The target is an acyltransferase from Bacteroidota, possibly a single domain of it, with the sequence: MIGKNATLEVGSGYINNNVEIHCCSSIKIGNKIAIAKRVTIRDSDTHVIDGDKERASLPIEIGNKVWIGTGAMVLKGVKIGDGAIIAAGAIVTKDVPAGCMAGGVPAKIIKRDVTWS

The starting design is a minibinder of 93 residues: QSERRELRLYFNGLQPIPVGDRLVEFERIRITPEGLEIFLVVAPEDADEVIEKASSNININNGDRRLTKPSKVEIEPISDDLVRIRLVYDLSQ

Co-folded model of the target and the binder:
């Protein structure tokens, strides 16, 4: 009697302490990822906004070699491209292109063509 | 009309498992009808140590319920040098 409507897949990498993954639809995370302490990744709102039940839960896709900084949040429907960096404390409400660094509340692109190791 | 369940997983550590002076990373985590599945790939001689250490390096809650030990542990050879360990944690109840 496992939750057969929600799907979660996470590839290789590292998930630190106090990370919450709240999955109601679909969350897919690639390989070589680094998820820092106190990160929240959730693909659903608790309540329905503007009566839009179809958008209350939207899938999250996170690519390979993504670093998600301490205390960041990734919200419904977001796609994060390969190699992206999410700055500590950021609240990501929109897609982050591959190789970009996003930060802030709400997160915005603050640097392009980044690498990390 | 399908049943819909939310999954609230709290990770209080999913860290590489030390084996000697090496670190064994998790290969994959997924949810299936059998539960939460965690995969690792190791040398055959390391499998028992990795399984034993998993409890201290895999600290996950499903909501308020701590997942203390796997309901199933499988070891599958994938080459002469490597096996895949599949740990299944029961998410029901």
């Amino acid at each position: 009697m496992i939750g057969k409507n929600a799907t979660l897949e996470v590839g290789s990498g590292y998930i630190n302490n106090n990370v919450e993954i709240h999955c109601c639809s679909s969350i897919k995370i690639g390989n070589k990822i680094a998820i820092a302490k106190r990160v929240t990744i959730r693909d659903s709102d608790t309540h329905v906004i503007d009566g839009d039940k179809e958008r209350a839960s939207l899938p999250i896709e996170i690519g390979n070699k993504v670093w998600i900084g301490t205390g960041a949040m990734v919200l419904k429907g977001v796609k994060i491209g390969d190699g992206a960096i999410i700055a500590a404390g950021a609240i990501v409400t929109k897609d982050v292109p591959a190789g970009c660094m996003a930060g802030g509340v709400p997160a915005k692109i603050i640097k392009r063509d980044v690498t990390w190791s | 009309q399908s049943e819909r369940r939310e999954l609230r997983l709290y990770f209080n550590g999913l860290q590489p498992i030390p084996v000697g002076d090496r670190l064994v990373e998790f290969e994959r985590i997924r949810i299936t009808p059998e539960g939460l599945e965690i995969f690792l790939v190791v040398a055959p001689e390391d499998a028992d140590e990795v399984i034993e250490k998993a409890s201290s390096n895999i600290n996950i809650n499903n909501g308020d319920r701590r997942l203390t030990k796997p309901s199933k542990v499988e070891i599958e050879p994938i080459s002469d040098d490597l096996v895949r360990i599949r740990l299944v944690y029961d998410l029901s109840q």

The site runs from Gly3 to Cys24 of the target and consists of short strands and their connecting loops. The binder meets it mainly through backbone hydrogen bonds, pairing its first strand with the target segment from Ile15 to Cys23 and its fourth with the segment from Leu8 to Ser12. All structures and effects on binding described here come from computational prediction, not laboratory measurement. Each round places mutations in the parent sequence, meaning the best design up to that point, and is judged against it.

The first round tries Glu27Asp in the binder's fourth strand, where the glutamate forms a backbone hydrogen bond with target Ser12. Binding holds steady, according to the model, and the parent sequence is retained. Aspartate makes the same bond, while binder Gly13 and Gln15 gain hydrogen bonds to target Asn17 and Asn16. A main-chain contact is plausibly indifferent to this small shortening of the side chain.

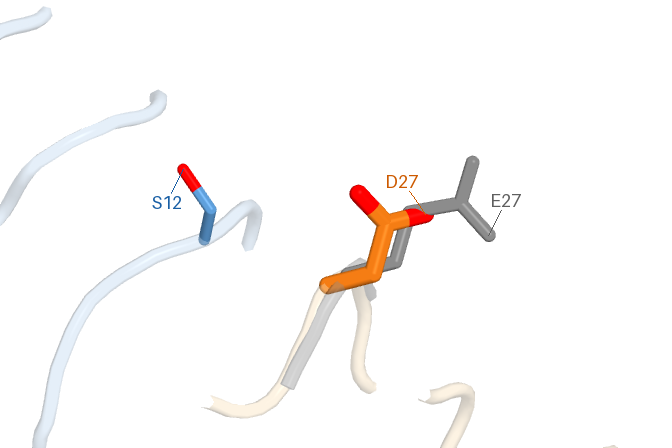
Glu27Asp beside target Ser12, with the old side chain in gray, the new one in orange and target residues in blue. Only one of the repeated predictions is pictured each time, with dashes for its possible hydrogen bonds; the description keeps to bonds found in a majority of the models.

Round two concerns Leu9Met/Glu27Gln. Leu9, in the binder's first strand, pairs through its backbone with target Ile21, as Glu27 does with Ser12. Predicted binding worsens, and the pair is dropped. The model cannot place this variant on the target with confidence, so neither its contacts nor the responsible mutation can be identified.

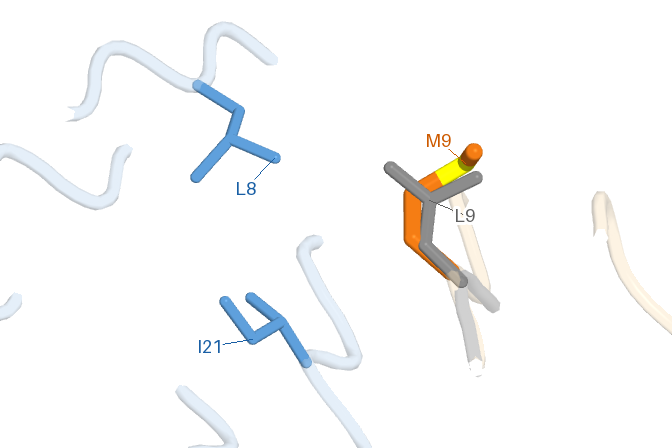
Leu9Met, with target Leu8 and Ile21.

Arg5Phe/Leu9Pro changes the same strand position along with a loop arginine that only grazes target Gly3, Asn5, Ala6, Cys23 and Cys24. Recognition of the target is computed to be far poorer, and again no reliable bound arrangement emerges. Proline lacks an amide hydrogen and fits badly in strands, so it may disrupt the pairing with Ile21, although Arg5Phe could also contribute. Neither is kept.

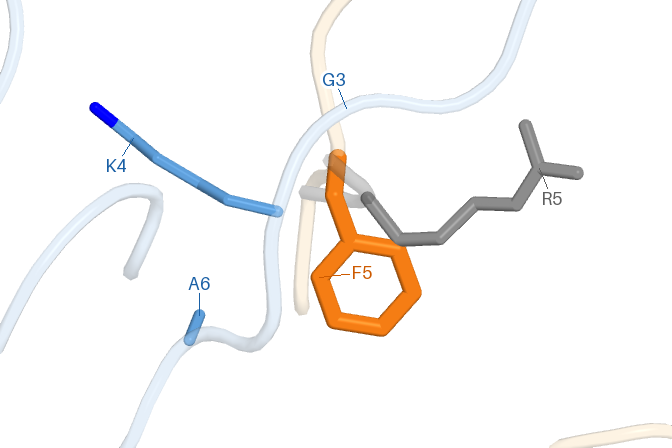
Arg5Phe, with target Gly3, Lys4 and Ala6.

Round four makes Ile29Leu in the fourth strand, where the isoleucine bonds through its backbone to target Val10. Compared with the parent sequence, the mutation is predicted to enhance affinity, and it is carried forward. Leucine preserves the bond and adds packing against target Leu8 and Val10. Its branch lies one carbon farther from the backbone, which apparently helps it reach these nonpolar side chains.

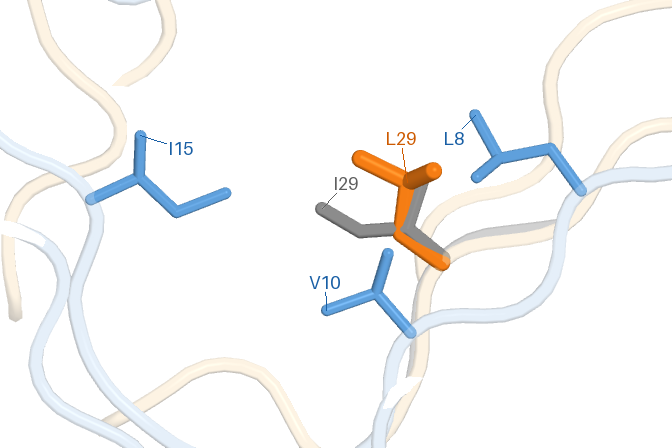
Ile29Leu, with target Leu8, Val10 and Ile15.

Glu25Arg reverses the charge of a binder loop residue that rests against target Gly13. It weakens the modelled interaction and is discarded. The arginine hardly reaches Gly13, and binder Arg28 loses contact with target Glu9, although Gln15 and Phe26 gain hydrogen bonds to target Asn17 and Gly13. The longer, positive side chain may unsettle the local fit.

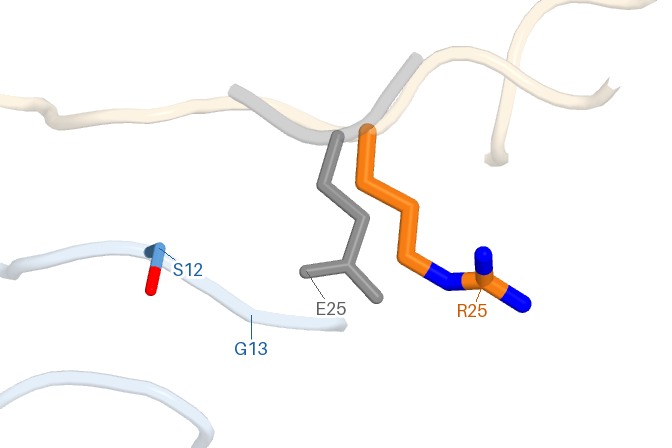
Glu25Arg, with target Ser12 and Gly13.

Round six examines Glu6Trp/Phe11Ser. Binder Glu6, in a loop, hydrogen bonds to target His22 and lies against His22 and Cys24. Phe11, in the first strand, covers target Ile15, Val19 and Ile21 while its backbone pairs with Asn18 and Val19. The prediction is reduced binding, so the parent sequence stands. Tryptophan retains only the Cys24 contact, and serine only the backbone bonds. Losing either the polar contact or the hydrophobic cover could account for the decline.

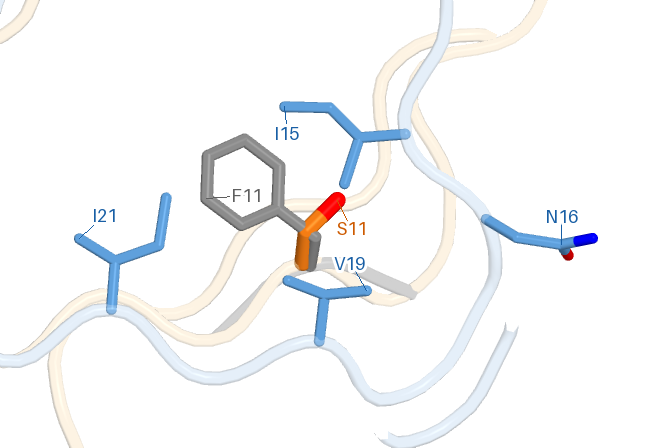
Phe11Ser, with target Ile15, Asn16, Val19 and Ile21.

Leu29Lys is tried next, replacing the leucine that packs against target Leu8 and Val10. Binding drops in the model, and leucine stays. Lysine maintains the Val10 contacts and hydrogen bonds to the backbone of target Gly11, but leaves Leu8. Binder Leu14 also parts from target Ile15, and Arg8 from His22. The new bond seems not to compensate for placing a charge beside a nonpolar surface.

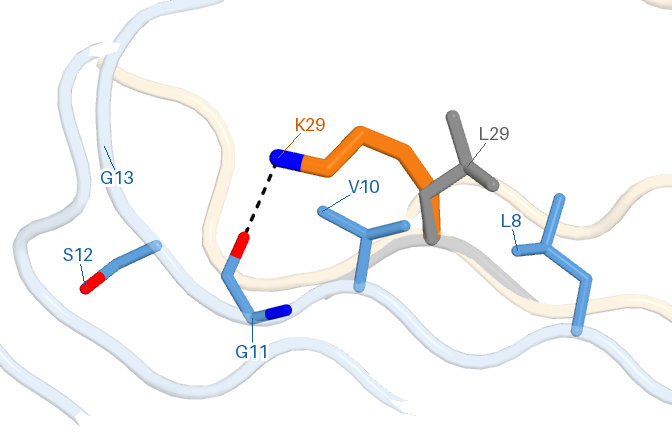
Leu29Lys, with target Leu8, Val10, Gly11, Ser12 and Gly13.

The subject of round eight is Phe11Ile, which exchanges the ring over target Ile15, Val19 and Ile21 for an aliphatic group. Computed binding worsens, and the mutation is set aside. Isoleucine keeps the backbone bonds but packs only against Ile15. Serine also failed to cover this patch, which suggests that the position needs the reach and breadth of the ring as well as its hydrophobicity.

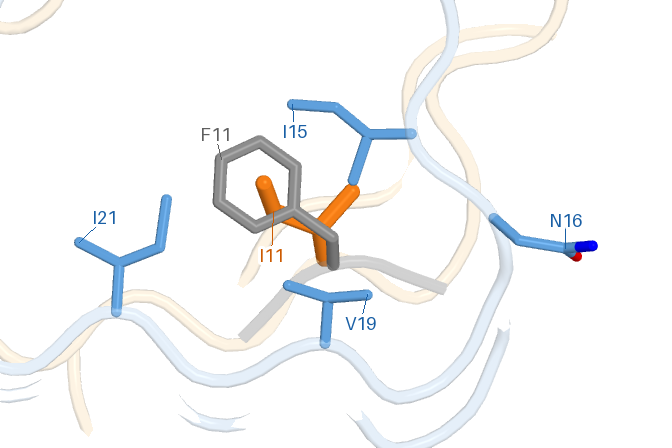
Phe11Ile, with target Ile15, Asn16, Val19 and Ile21.

Leu7Phe/Ile31Val alters both pairing strands. Binder Leu7 touches target Ala6 and shares a backbone bond with Cys23, while Ile31 both packs against and pairs with target Leu8. Predicted recognition is far better, and the variant becomes the parent sequence. Phe7 spreads across Ala6, Thr7, Leu8 and Cys23 with its backbone bond intact, and Val31 keeps the contacts of isoleucine. Elsewhere, binder Arg8 gains packing against target Glu20 and Arg28 moves from Glu9 to Gly11, while Leu29 leaves Leu8 and Leu14 loses its bond to Ile15. The ring's wider coverage is the likeliest explanation, but the smaller valine may help accommodate it, and neither mutation is tested alone.

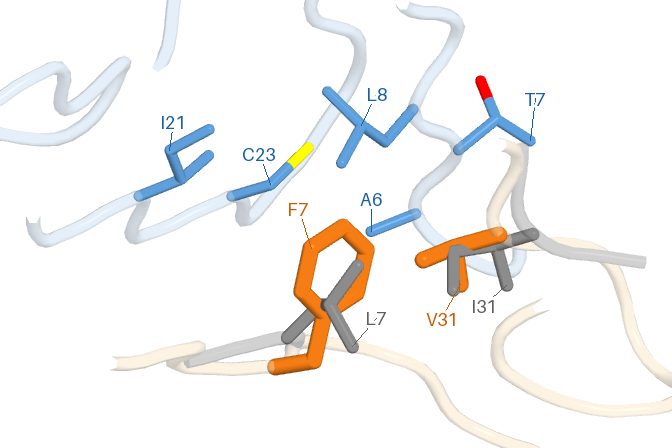
Leu7Phe/Ile31Val, with target Ala6, Thr7, Leu8, Ile21 and Cys23.

Round ten makes Arg4Glu/Phe7Leu, restoring leucine in place of that ring and changing a loop arginine held to target Asn5 by a backbone hydrogen bond. Relative to the parent sequence, affinity is expected to fall sharply, and both mutations are rejected. Leu7 touches Leu8 and Cys23 but not Ala6 or Thr7, Glu4 scarcely meets Asn5, and binder Arg5 loses its backbone pairing with Ala6. This agrees with an important role for Phe7, though the charge reversal may share responsibility.

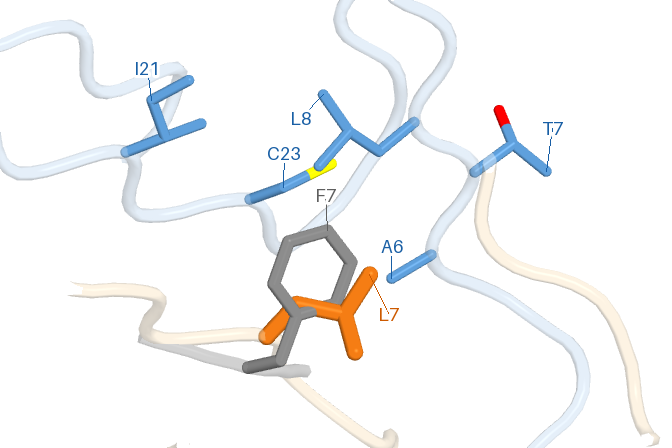
Phe7Leu, with target Ala6, Thr7, Leu8, Ile21 and Cys23.

Arg8Phe/Arg30Ile replaces two of the binder's strand arginines, the former lying against target Glu20 and His22 and the latter against Glu9. The pair weakens the predicted interaction and is not adopted. Phe8 keeps only His22, Ile30 still touches Glu9, and binder Arg4 and Tyr10 gain hydrogen bonds to target Cys24 and Asn18. Each mutation removes a positive charge beside a target glutamate, so either might be costly.

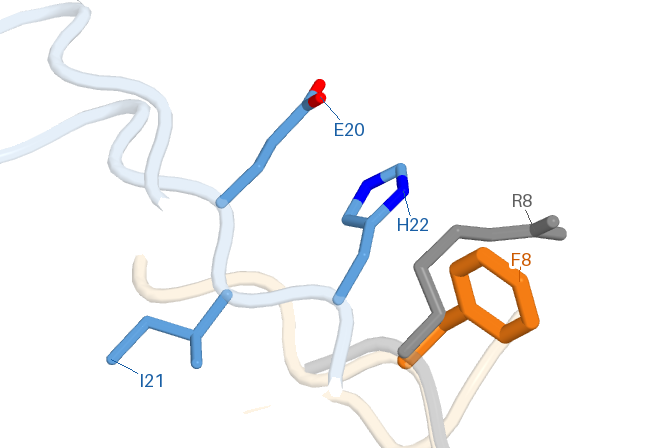
Arg8Phe, with target Glu20, Ile21 and His22.

Round twelve turns to Ile58Thr in the binder's sixth strand, which has no consistent contact with the target. The model indicates reduced binding, and isoleucine is retained. Threonine likewise stays clear of the target, while binder Gly13 and Leu14 gain hydrogen bonds to target Asn17 and Ile15. The contacts do not explain the loss, which may arise within the binder's own fold.

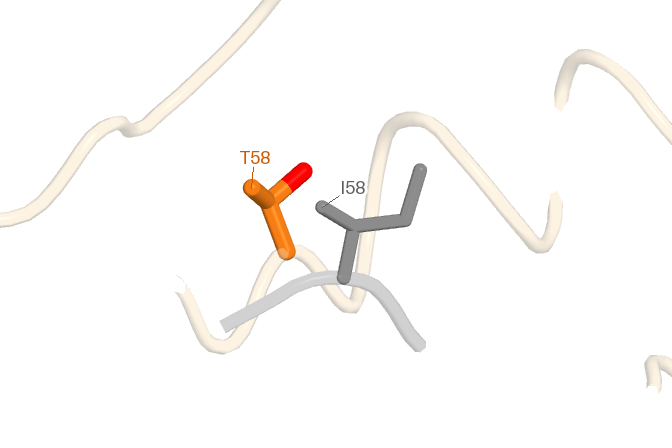
Ile58Thr, with no target residue near enough to be drawn.

Arg8Ala/Leu29Gln truncates the arginine beside target Glu20 and His22 and makes the side chain on Val10 polar. Binding drops steeply, by the model's estimate, and the parent sequence is unchanged. Ala8 touches only His22, Gln29 preserves the Val10 contacts, and binder Phe26 loses its packing against target Gly13. An amide may suit this nonpolar spot poorly, as lysine seemed to, but its effect cannot be separated from that of the alanine.

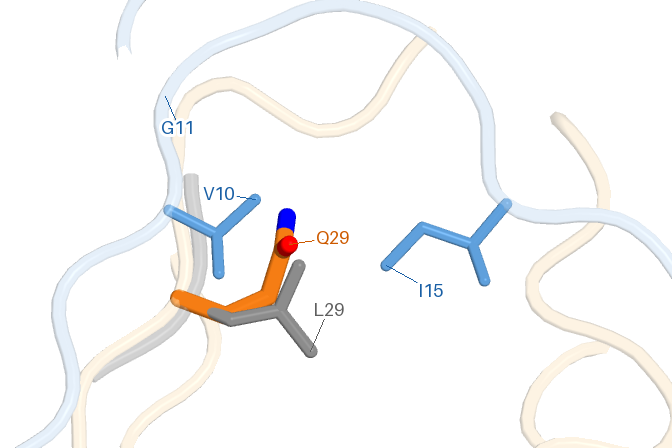
Leu29Gln, with target Val10, Gly11 and Ile15.

Round fourteen considers Arg8Phe alone, again at the position contacting target Glu20 and His22. Predicted binding holds, giving no reason to replace the parent sequence. The ring packs against His22 and gives up Glu20, so a positive charge appears dispensable here, at least when a large side chain remains. The decline in round eleven therefore points to Arg30Ile, by itself or in combination.

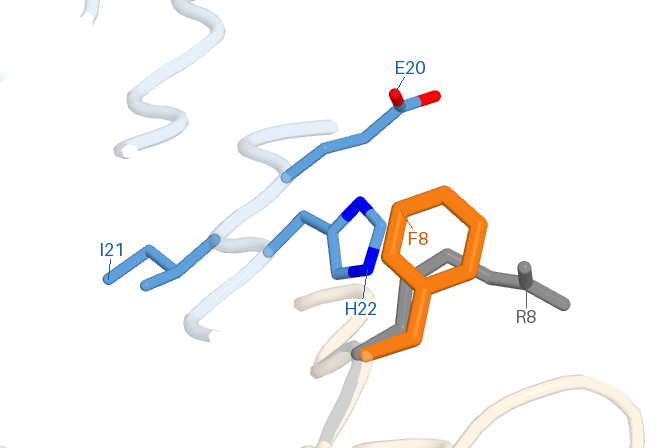
Arg8Phe, with target Glu20, Ile21 and His22.

Leu9Tyr/Glu27Thr revisits the binder residues whose backbones pair with target Ile21 and Ser12. Modelled recognition is far poorer, and the variant is abandoned. Both backbone bonds survive and a few contacts appear elsewhere, but binder Phe7 loses its packing against target Thr7, Leu8 and Cys23. The bulky tyrosine, two positions along the same face of the strand, may displace it, although a contribution from threonine is not excluded.

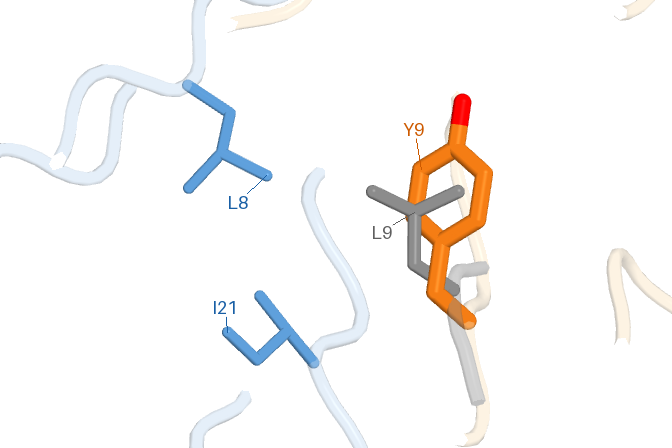
Leu9Tyr, with target Leu8 and Ile21.

Ile17Val shortens a residue in the binder's second strand that makes no stable target contact. Against the parent sequence, it is predicted to reduce affinity and is not retained. Valine does not engage the target either. Binder Gly13 and Leu14 gain backbone bonds while Arg28 leaves target Gly11, shifts that offer no clear explanation.

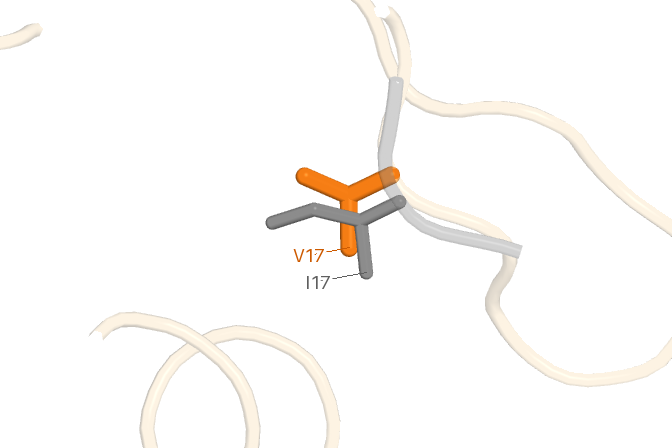
Ile17Val, with no target residue close enough to appear.

Round seventeen combines Phe26Trp/Leu29Gln. The binder's loop phenylalanine lies against target Gly13 and Ile15, and the leucine against Val10. The computed interaction is greatly weakened, and neither mutation is kept. Tryptophan loses both contacts and merely brushes Ser12, Gln29 stays on Val10, and binder Phe11 loses target Val19. The larger ring may fit poorly, but glutamine at 29 also accompanied the steep decline in round thirteen, so either could be responsible.

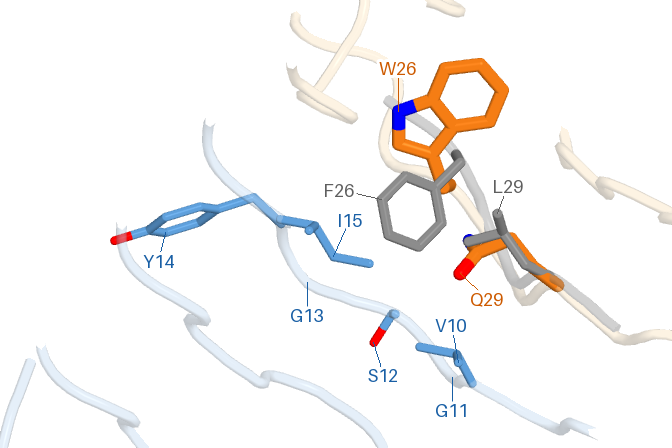
Phe26Trp/Leu29Gln, with target Val10, Gly11, Ser12, Gly13, Tyr14 and Ile15.

The best design overall is that of round nine, carrying Leu7Phe/Ile29Leu/Ile31Val. It is predicted to bind far better than the starting design, with a confidently modelled interface, and its sequence is: QSERREFRLYFNGLQPIPVGDRLVEFERLRVTPEGLEIFLVVAPEDADEVIEKASSNININNGDRRLTKPSKVEIEPISDDLVRIRLVYDLSQ

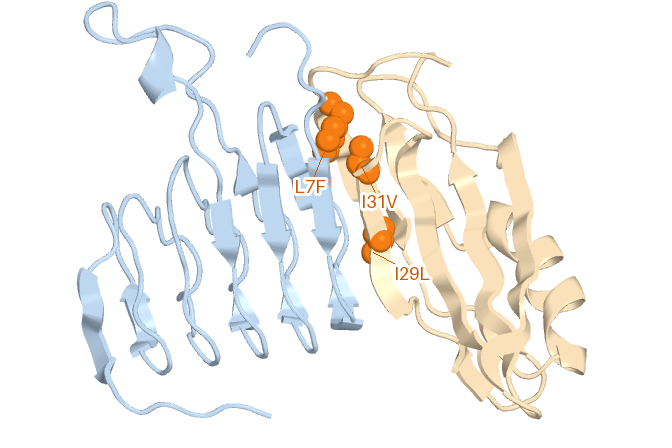
The whole final complex, with the target in pale blue, the binder in pale orange and side chains that differ from the start as orange spheres.

The predictions favor a binder that pairs two strands with this target's backbone and covers the adjacent nonpolar surface with closely fitting side chains. Binder positions 7, 9 and 11 pair with target Cys23, Ile21 and Asn18/Val19, and positions 27, 29 and 31 with Ser12, Val10 and Leu8. Phenylalanine is preferred at 11, over target Ile15, Val19 and Ile21, and leucine at 29, against Val10. Phenylalanine at 7, spanning target Ala6 to Leu8 and Cys23, is favored together with valine at 31. Position 27 accepts either acidic residue, and position 8 either arginine or phenylalanine.

The same predictions argue against smaller side chains at 11, lysine at 29, arginine at 25, and even modest changes such as Ile17Val and Ile58Thr away from the interface. On weaker evidence from paired mutations, they discourage glutamine at 29 and favor keeping binder Glu6 by target His22, Arg30 by Glu9, Phe26 on Gly13 and Ile15, and leucine at 9, where proline and tyrosine look especially risky. Extra hydrogen bonds alone do not ensure better predicted binding, and several variants that gain them fare worse.